Redesigning a minibinder against an ArsR-family transcriptional regulator

A tyrosine set among acidic residues in a loop was the most distinctive feature of this site on the target, a bacterial DNA-binding transcriptional regulator of the ArsR family. Nearby lay the target's strands and its proline-rich amino-terminal tail. The 69-residue binder met these surfaces with an amino-terminal loop and two helices.

Target sequence: MPELLPQPTREEIDLSVVFSTLSDPLRRTAIAFLATLPDYEERNCVSFGFPVAKASLTHHFKILREAGLISQIDYGNRRASSLRRDDIEARFPGLLAMLTDELNREGGIEKAVNSAGKR

Starting binder sequence: MKSYKDLNKRQKKALEEQYKLREEVLREKRKLKRRKKQGKNVEEQEVKIKKAEYILKESRKKLYELLRE

Computed backbone of the complex, before any changes:
């Protein structure tokens, strides 16, 4: 059976947690990349191409989920992540645009992904 | 924090329907990949899968809207 992994409600999303979560370049890059995708698009954590171990990616995406920035559904063999765009825009209007603008200023998704992984 | 066990009946049903649709799309994609490797024509099946993927995306939108309740 599919399972929705634990996530905060829109009202439970906390500004300080979001800032702390997004201070990490890998997590910030992941959110900015998801923001460029069509609404409701799903990705697994390895599909982003970050050059880090899968265990590290799993940890980063757990932090993103617990901050309320993504939803994760566990289908058994695969875990899918999607951006909580409507919740983020409702709580933090303009945040996603700021993140995508910074991603573009840093040279785009591939450059940011490679830079985040080198830490 | 909310998880699957904290969902109401309507939300659980939507999640289960999403799962079934996703599994069907994945199964058809694997079948199509095998057919391509065998050199068979797959144009009609590609259109069918594209339509099924659209239905899946609409179901996903409904699921995430219900999860906000």
């Amino acid at each position: 059976m599919p399972e929705l992994l634990p996530q905060p409600t829109r009202e439970e999303i906390d500004l300080s947690v979001v800032f702390s979560t997004l201070s990490d370049p890998l997590r910030r890059t992941a959110i900015a990349f998801l923001a460029t995708l069509p609404d409701y698009e799903e990705r697994n954590c390895v599909s982003f191409g970050f050059p880090v171990a899968k265990a590290s990616l799993t940890h980063h995406f757990k932090i993103l989920r617990e901050a309320g920035l993504i939803s994760q559904i566990d289908y058994g063999n695969r875990r899918a992540s999607s951006l909580r765009r409507d919740d983020i825009e409702a709580r933090f209007p303009g945040l996603l645009a700021m993140l995508t603008d910074e991603l573009n200023r840093e040279g785009g998704i591939e450059k940011a992904v490679n830079s985040a992984g080198k830490r | 924090m909310k998880s699957y066990k904290d969902l109401n009946k309507r939300q659980k049903k939507a999640l289960e329907e999403q799962y079934k649709l996703r599994e069907e799309v994945l199964r058809e994609k694997r079948k199509l990949k095998r057919r391509k490797k065998q050199g068979k024509n797959v144009e009609e099946q590609e259109v069918k899968i594209k339509k099924a993927e659209y239905i899946l995306k609409e179901s996903r939108k409904k699921l995430y809207e219900l999860l906000r309740e």

The structures and effects on binding described here are a prediction model's plausible guesses, and none was measured. Each trial altered the working design, meaning the best binder up to that point, and was compared with it. Substitutions were always in the binder.

Trial 1. Glutamate 16, which rested against target Met1 from the first helix, was changed to arginine. The substitution was predicted to be tolerated, with no clear gain, and was not kept. Arg16 lay against the same methionine. Both side chains have a nonpolar stem, which may explain why reversing the charge mattered so little.

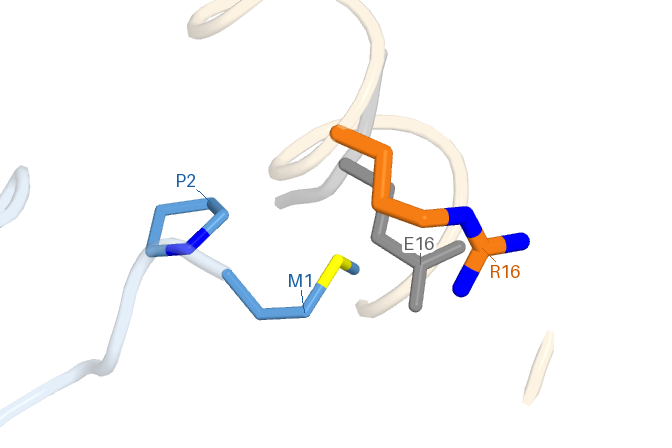
Glutamate 16 to arginine near target Met1 and Pro2, with the old side chain in gray, the new one in orange and target residues in blue. Dashes in these pictures mark polar contacts in a single prediction; the text goes by what most predictions agree on, which may be fewer bonds.

Trial 2. Two substitutions were made in the second helix, arginine 60 to glutamine and leucine 67 to proline. Arg60 had packed against target Tyr40 and Glu42, hydrogen-bonding to the backbone of the former and forming a salt bridge with the latter, while Leu67 had touched target Leu4. Predicted affinity was lower, and the binder could not be placed reliably. Glutamine cannot form a salt bridge and proline disrupts helices, so either could have been responsible.

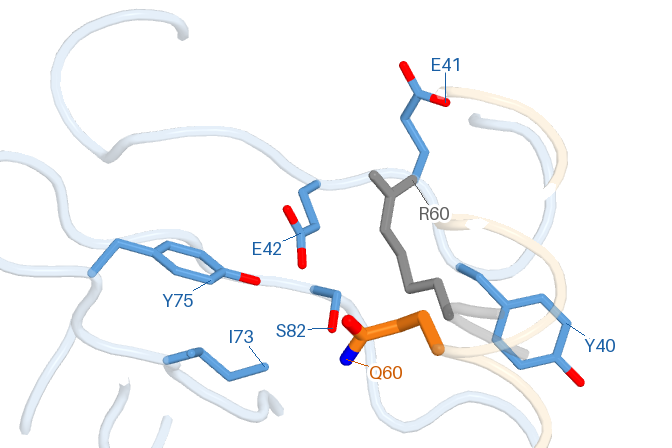
Arginine 60 to glutamine, overlaid on the earlier pose, near target Tyr40 and Glu42.

Trial 3. Leucine 15 to isoleucine was combined with tyrosine 19 to isoleucine. From the first helix, Leu15 had contacted target Pro2, Glu3 and Ile73, and Tyr19 had lain against target Pro2 and Tyr75. The variant scored below the working design, and its position on the target was uncertain. Isoleucine branches close to the backbone and lacks a ring, so shape may have mattered beyond hydrophobicity at one or both positions.

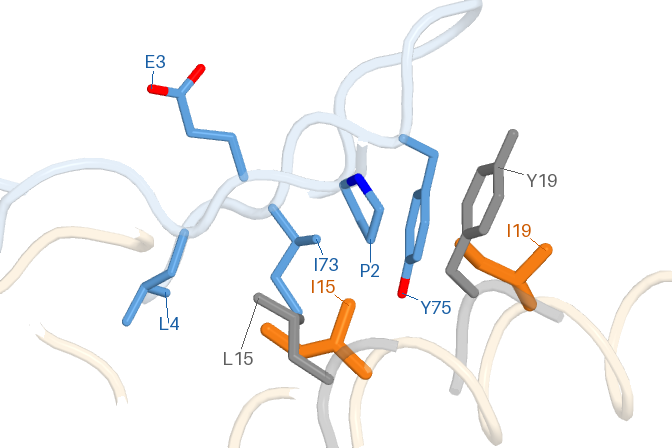
Leucine 15 and tyrosine 19 to isoleucine, with target Pro2, Ile73 and Tyr75.

Trial 4. Near the end of the second helix, arginine 68 was changed to tyrosine. The arginine had formed a salt bridge with target Asp86 while sitting close to the like charge of target Arg10. The substitution was predicted to be damaging, and no dependable pose emerged. The attraction to the aspartate probably outweighed the nearby repulsion, and a neutral ring could not replace it.

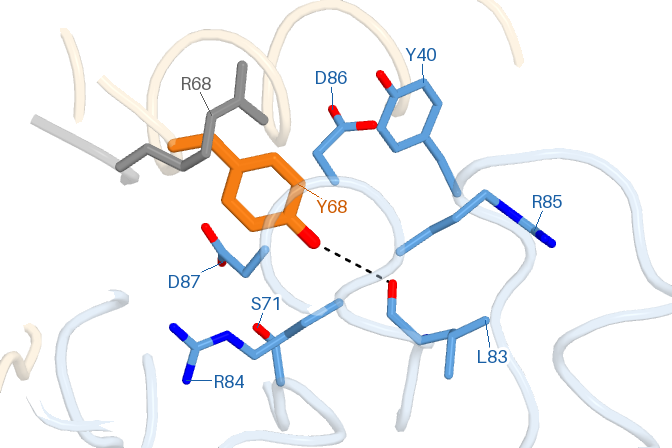
Arginine 68 to tyrosine, near target Asp86 and Asp87.

Trial 5. Lysine 2 to aspartate was paired with glutamate 16 to glutamine. In the binder's loop, Lys2 had made a backbone-to-backbone hydrogen bond with target Gln7; Glu16 had touched target Met1. The pair was expected to reduce affinity and left the binding mode unclear. Since position 16 had accepted arginine, the aspartate was the likelier cause, although it was not tested alone.

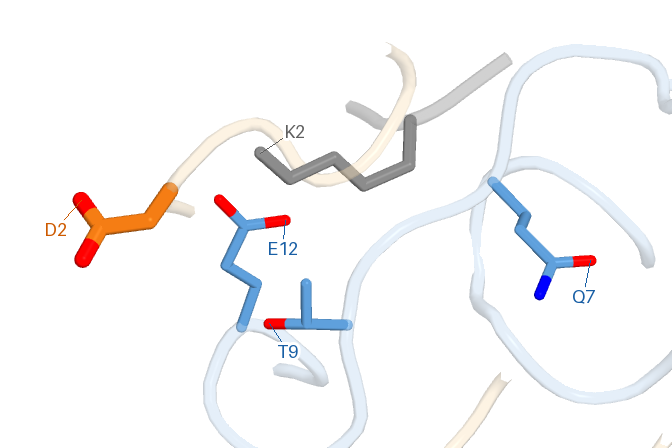
Lysine 2 to aspartate, overlaid on the earlier pose, with target Gln7, Thr9 and Glu12.

Trial 6. The first helix received leucine 15 to asparagine and glutamine 18 to tyrosine. Leu15 had nestled against target Pro2, Glu3 and Ile73, whereas Gln18 had only grazed target Glu42 and Tyr75. This variant was predicted to bind more weakly and could not be docked with confidence. A polar amide would suit the proline and isoleucine poorly, but the bulky tyrosine may also have contributed.

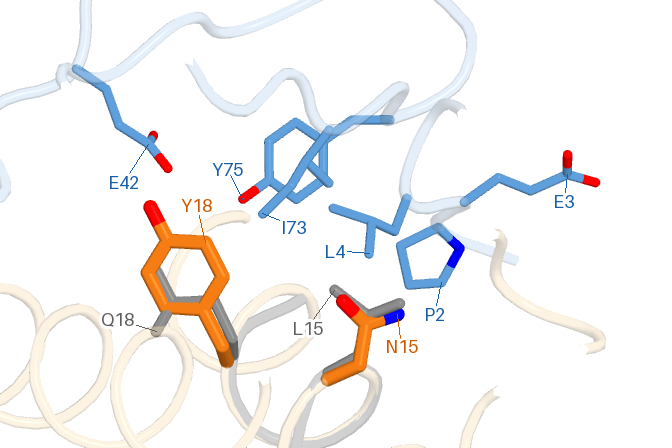
Leucine 15 to asparagine and glutamine 18 to tyrosine, overlaid on the earlier pose, with target Pro2, Glu42, Ile73 and Tyr75.

Trial 7. Serine 3, a loop residue lying against target Pro6, was changed to arginine. Predicted affinity was essentially unchanged, and the starting sequence remained the working design. Arg3 kept the proline contact, while binder Tyr64 no longer packed against target Ser82. The loop apparently had room for a long, flexible side chain but offered no partner for its charge.

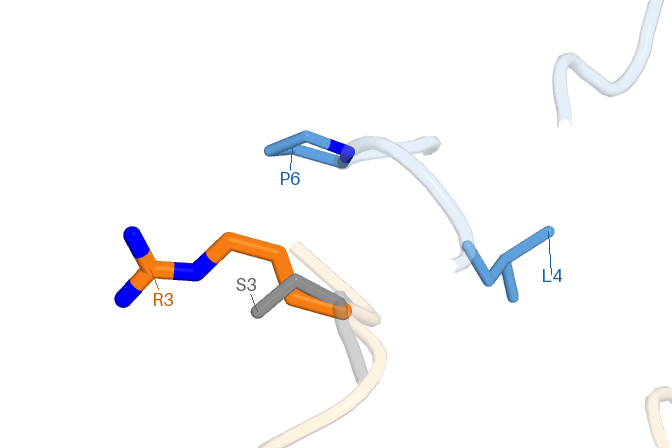
Serine 3 to arginine, beside target Leu4 and Pro6.

Trial 8. Arginine 22 was changed to lysine in the first helix, where it had formed a salt bridge with target Glu42 and leaned on target Tyr75. The substitution was predicted to be advantageous and entered the working design. Lys22 preserved both interactions. Binder Tyr64 and Glu65 gained packing against target Glu42 and Tyr40, respectively, while binder Met1 lost target Glu66 and binder Leu67 lost target Leu4. Binder Arg68 also moved clear of target Arg10. The smaller charged group may have let the helices settle differently.

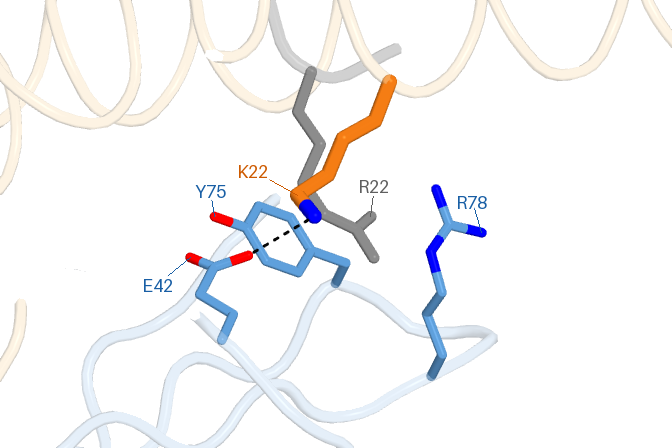
Arginine 22 to lysine, with target Glu42, Tyr75 and Arg78.

Trial 9. Lysine 2 to alanine was tried with glutamate 65 to leucine. Lys2 had bonded through its backbone to target Gln7, and Glu65, in the second helix, had packed against target Tyr40. Predicted affinity was far lower, with no trustworthy pose. Alanine can make the same backbone bond and leucine can pack against a ring, so the earlier contacts did not explain the loss.

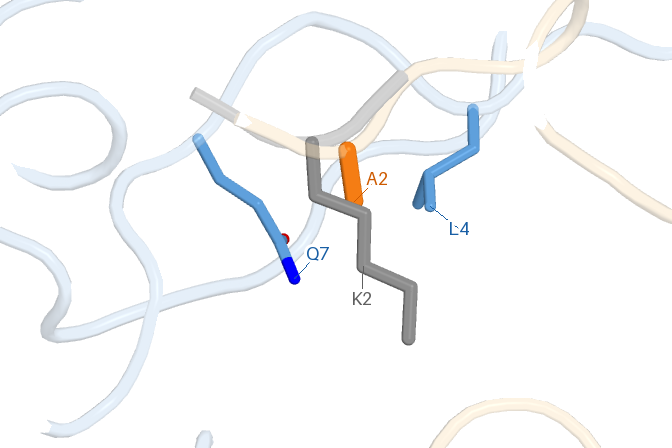
Lysine 2 to alanine, near target Leu4 and Gln7.

Trial 10. Lysine 2, with its backbone bond to target Gln7, was next changed to histidine alone. The variant scored far below the working design, and its placement was unreliable. The side chain at this position therefore seemed to matter even though the hydrogen bond belonged to the main chain, perhaps by influencing how the loop lay along the target's tail.

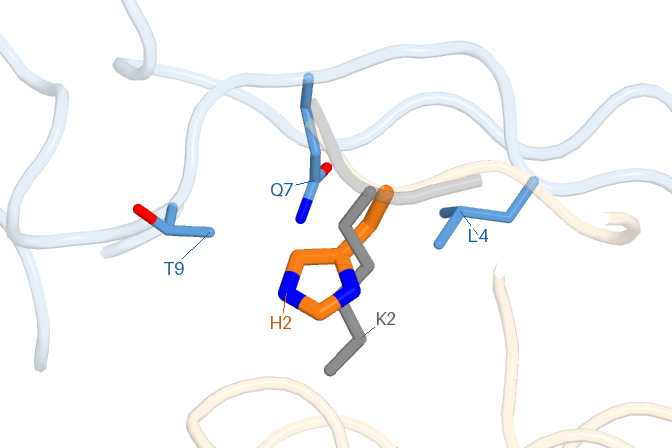
Lysine 2 to histidine, with target Leu4, Gln7 and Thr9.

Trial 11. Serine 3, the binder's contact with target Pro6, was changed to tyrosine. This was expected to reduce affinity, and the model found no convincing arrangement of the complex. Size alone was an unlikely cause, because arginine had been tolerated. A rigid ring may have been harder to accommodate than a flexible chain.

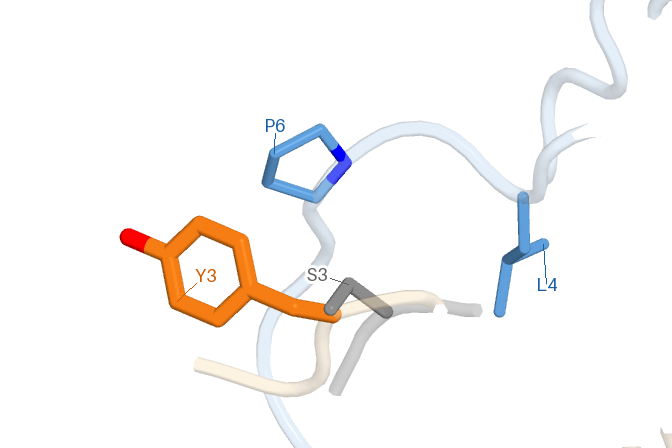
Serine 3 to tyrosine, next to target Leu4 and Pro6.

Trial 12. Leucine 26, which only brushed target Asn77 and Arg78 from the first helix, was changed to lysine. The variant was predicted to bind more weakly. Lys26 made no lasting contact with the target. Repulsion from target Arg78 or poorer packing within the binder was possible, but such marginal contacts established neither.

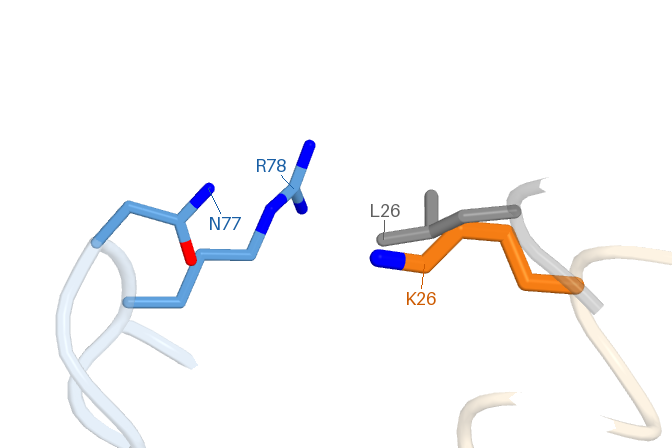
Leucine 26 to lysine, near target Asn77 and Arg78.

Trial 13. Leucine 15, which now packed against target Pro2, Ile73 and Tyr75, was changed to alanine. The substitution was predicted to be damaging and left the pose in doubt. A methyl group probably could not fill the space between the target's tail and strand. This isolated change supported a need for leucine's size and shape, consistent with the paired isoleucine and asparagine trials.

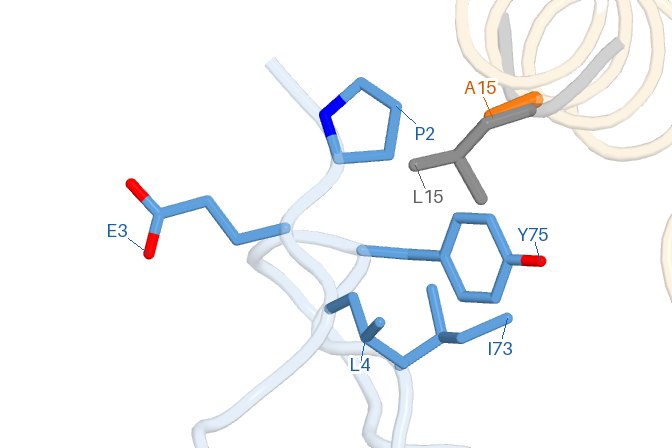
Leucine 15 to alanine, overlaid on the earlier pose, with target Pro2, Ile73 and Tyr75.

Trial 14. In the second helix, leucine 63 was changed to phenylalanine. The leucine had scarcely reached target Ile73 and Tyr75. Predicted affinity was far higher, and Phe63 joined Lys22 in the working design. The ring itself made no consistent target contact, but binder Tyr64 gained packing against target Ser71, and binder Leu67 returned to target Leu4. Binder Arg68 again approached target Arg10. Binder Leu7 lost target Leu4, and binder Arg60 and Tyr64 lost hydrogen bonds to target Tyr40 and Glu42, respectively. The benefit was probably indirect, perhaps arising from how the helices packed together.

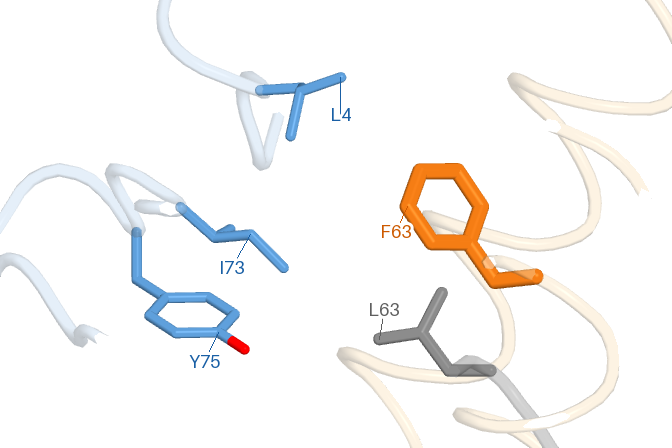
Leucine 63 to phenylalanine, with target Leu4, Ile73 and Tyr75.

Trial 15. Serine 3 to valine and tyrosine 4 to arginine were introduced together in the loop. Ser3 had touched target Pro6, while Tyr4 had packed against target Glu3 and made a backbone-to-backbone hydrogen bond with target Leu4. The variant was predicted to bind much more weakly. Val3 had no stable contact, and Arg4 merely skimmed target Leu4, Leu5 and Pro6. Binder Met1 lost its hold on target Pro6 and Glu12, and binder Lys2 lost its bond to target Gln7. The loop appeared to have peeled away, through either substitution or both.

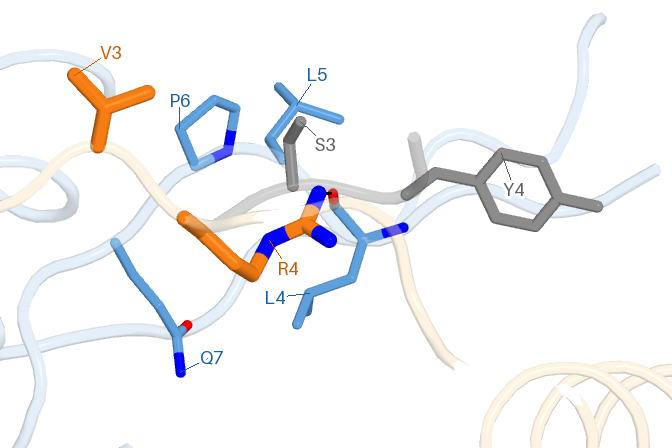
Tyrosine 4 to arginine and serine 3 to valine, with the old binder overlaid on the new pose, beside target Leu4, Leu5, Pro6 and Gln7.

Trial 16. Leucine 67, which rested on target Leu4, was changed to alanine. The substitution was predicted to be severely damaging. Ala67 no longer engaged the target, binder Tyr4 lost both its packing against target Glu3 and its backbone bond to target Leu4, and binder Leu15 also lost target Glu3. Binder Glu16 gained a contact with target Pro2. The leucine had probably helped hold the target's tail where the binder's loop could pair with it.

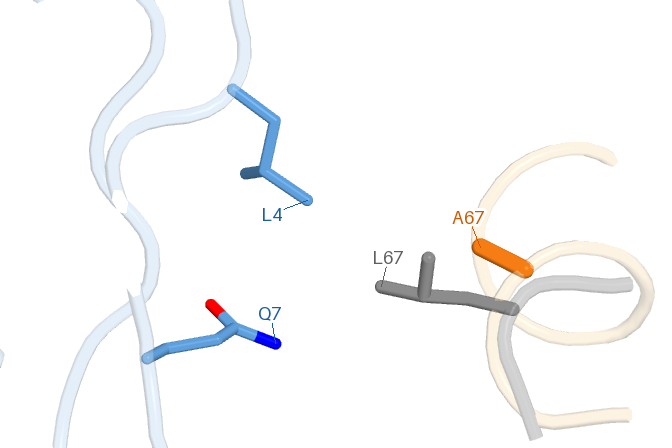
Leucine 67 to alanine, near target Leu4 and Gln7.

Trial 17. Lysine 2 to isoleucine was combined with serine 3 to glycine. The old residues had supplied the backbone bond to target Gln7 and the contact with target Pro6, respectively. The pair was expected to enhance affinity, and both were carried forward. Ile2 kept the bond and added packing against target Thr9, Gly3 touched the tail only lightly, and binder Phe63 reached target Leu4. Position 2 thus did not require a charge in this setting. Isoleucine may have fitted the threonine better than aspartate, alanine or histidine could, or glycine may have relaxed the loop.

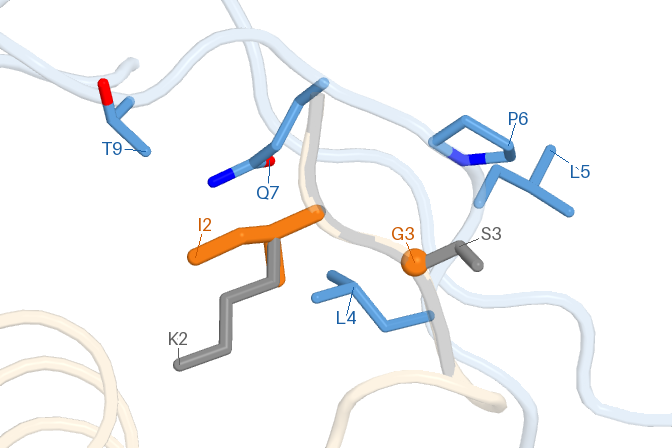
Lysine 2 to isoleucine and serine 3 to glycine, along target Leu4, Pro6, Gln7 and Thr9.

Trial 18. Glutamate 23 to lysine, in the first helix, was paired with lysine 57 to phenylalanine, in the second. Glu23 had made no regular target contact, and Lys57 had lain against target Tyr40. The variant scored above the working design and replaced it. Lys23 also stayed clear of the target, whereas Phe57 packed against target Asp39 as well as Tyr40. Binder Gln18 gained a hydrogen bond to target Tyr75, and binder Phe63 lost target Leu4. Broader packing by the ring was a plausible cause, although an effect of Lys23 could not be excluded.

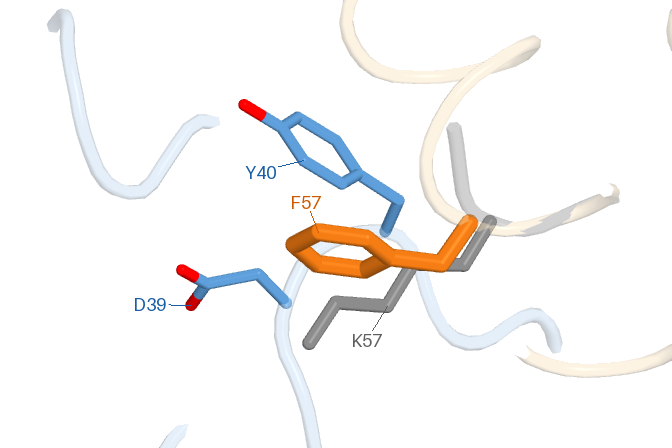
Lysine 57 to phenylalanine, with target Asp39 and Tyr40.

Trial 19. Glutamine 18 to lysine was tried with arginine 68 to glutamine. Gln18 had hydrogen-bonded to target Tyr75, and Arg68 had formed its salt bridge with target Asp86 near target Arg10. Predicted affinity was lower, so neither was kept. Lys18 formed a salt bridge with target Glu42, while binder Lys22 lost both that glutamate and target Tyr75. Gln68 exchanged the salt bridge for a hydrogen bond to target Arg10. The lysines may have competed for one partner, and the lost attraction to Asp86 may have added to the cost.

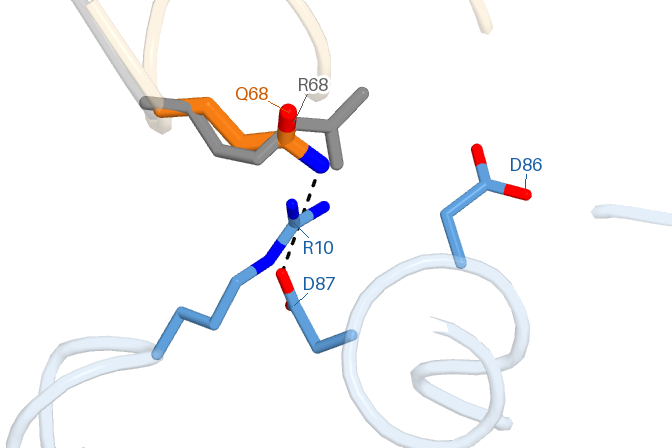
Arginine 68 to glutamine, with target Arg10, Asp86 and Asp87.

The best design overall came from trial 18 and carried Ile2, Gly3, Lys22, Lys23, Phe57 and Phe63. It was predicted to bind far more tightly than the starting binder, and its interface was modelled with confidence.

Final binder sequence: MIGYKDLNKRQKKALEEQYKLKKEVLREKRKLKRRKKQGKNVEEQEVKIKKAEYILFESRKKFYELLRE

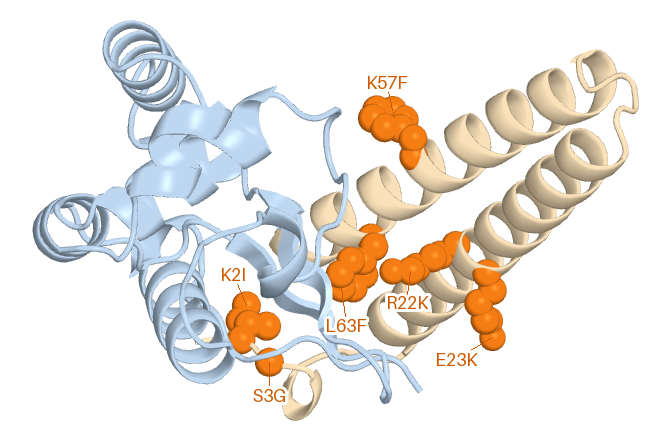
The whole final complex, with the target in pale blue, the binder in pale orange and the side chains that differ from the start as orange spheres.

Against this target, the predictions favored a binder that held the amino-terminal tail through backbone bonds from positions 2 and 4 to target Gln7 and Leu4. Isoleucine 2 with glycine 3, followed by tyrosine 4, suited that loop. Leucines at binder positions 15 and 67 supplied hydrophobic support against target Pro2 and Ile73 and against target Leu4, respectively, with binder Tyr19 covering target Pro2 and Tyr75. Phenylalanine was strongly favored at position 63, apparently in a supporting role.

Around target Tyr40, the favored design offered the rings of Phe57 and Tyr64 and the long side chains of Arg60 and Lys61. Its positive charges had specific partners: binder Lys22 and Arg60 met target Glu42, and binder Arg68 met target Asp86. The predictions argued against shortening leucine 15 or 67, neutralizing position 68, or placing histidine at 2, tyrosine at 3 or lysine at 26. More tentatively, they disfavored proline in the second helix, replacing Tyr4, and adding a lysine at 18 to compete for target Glu42.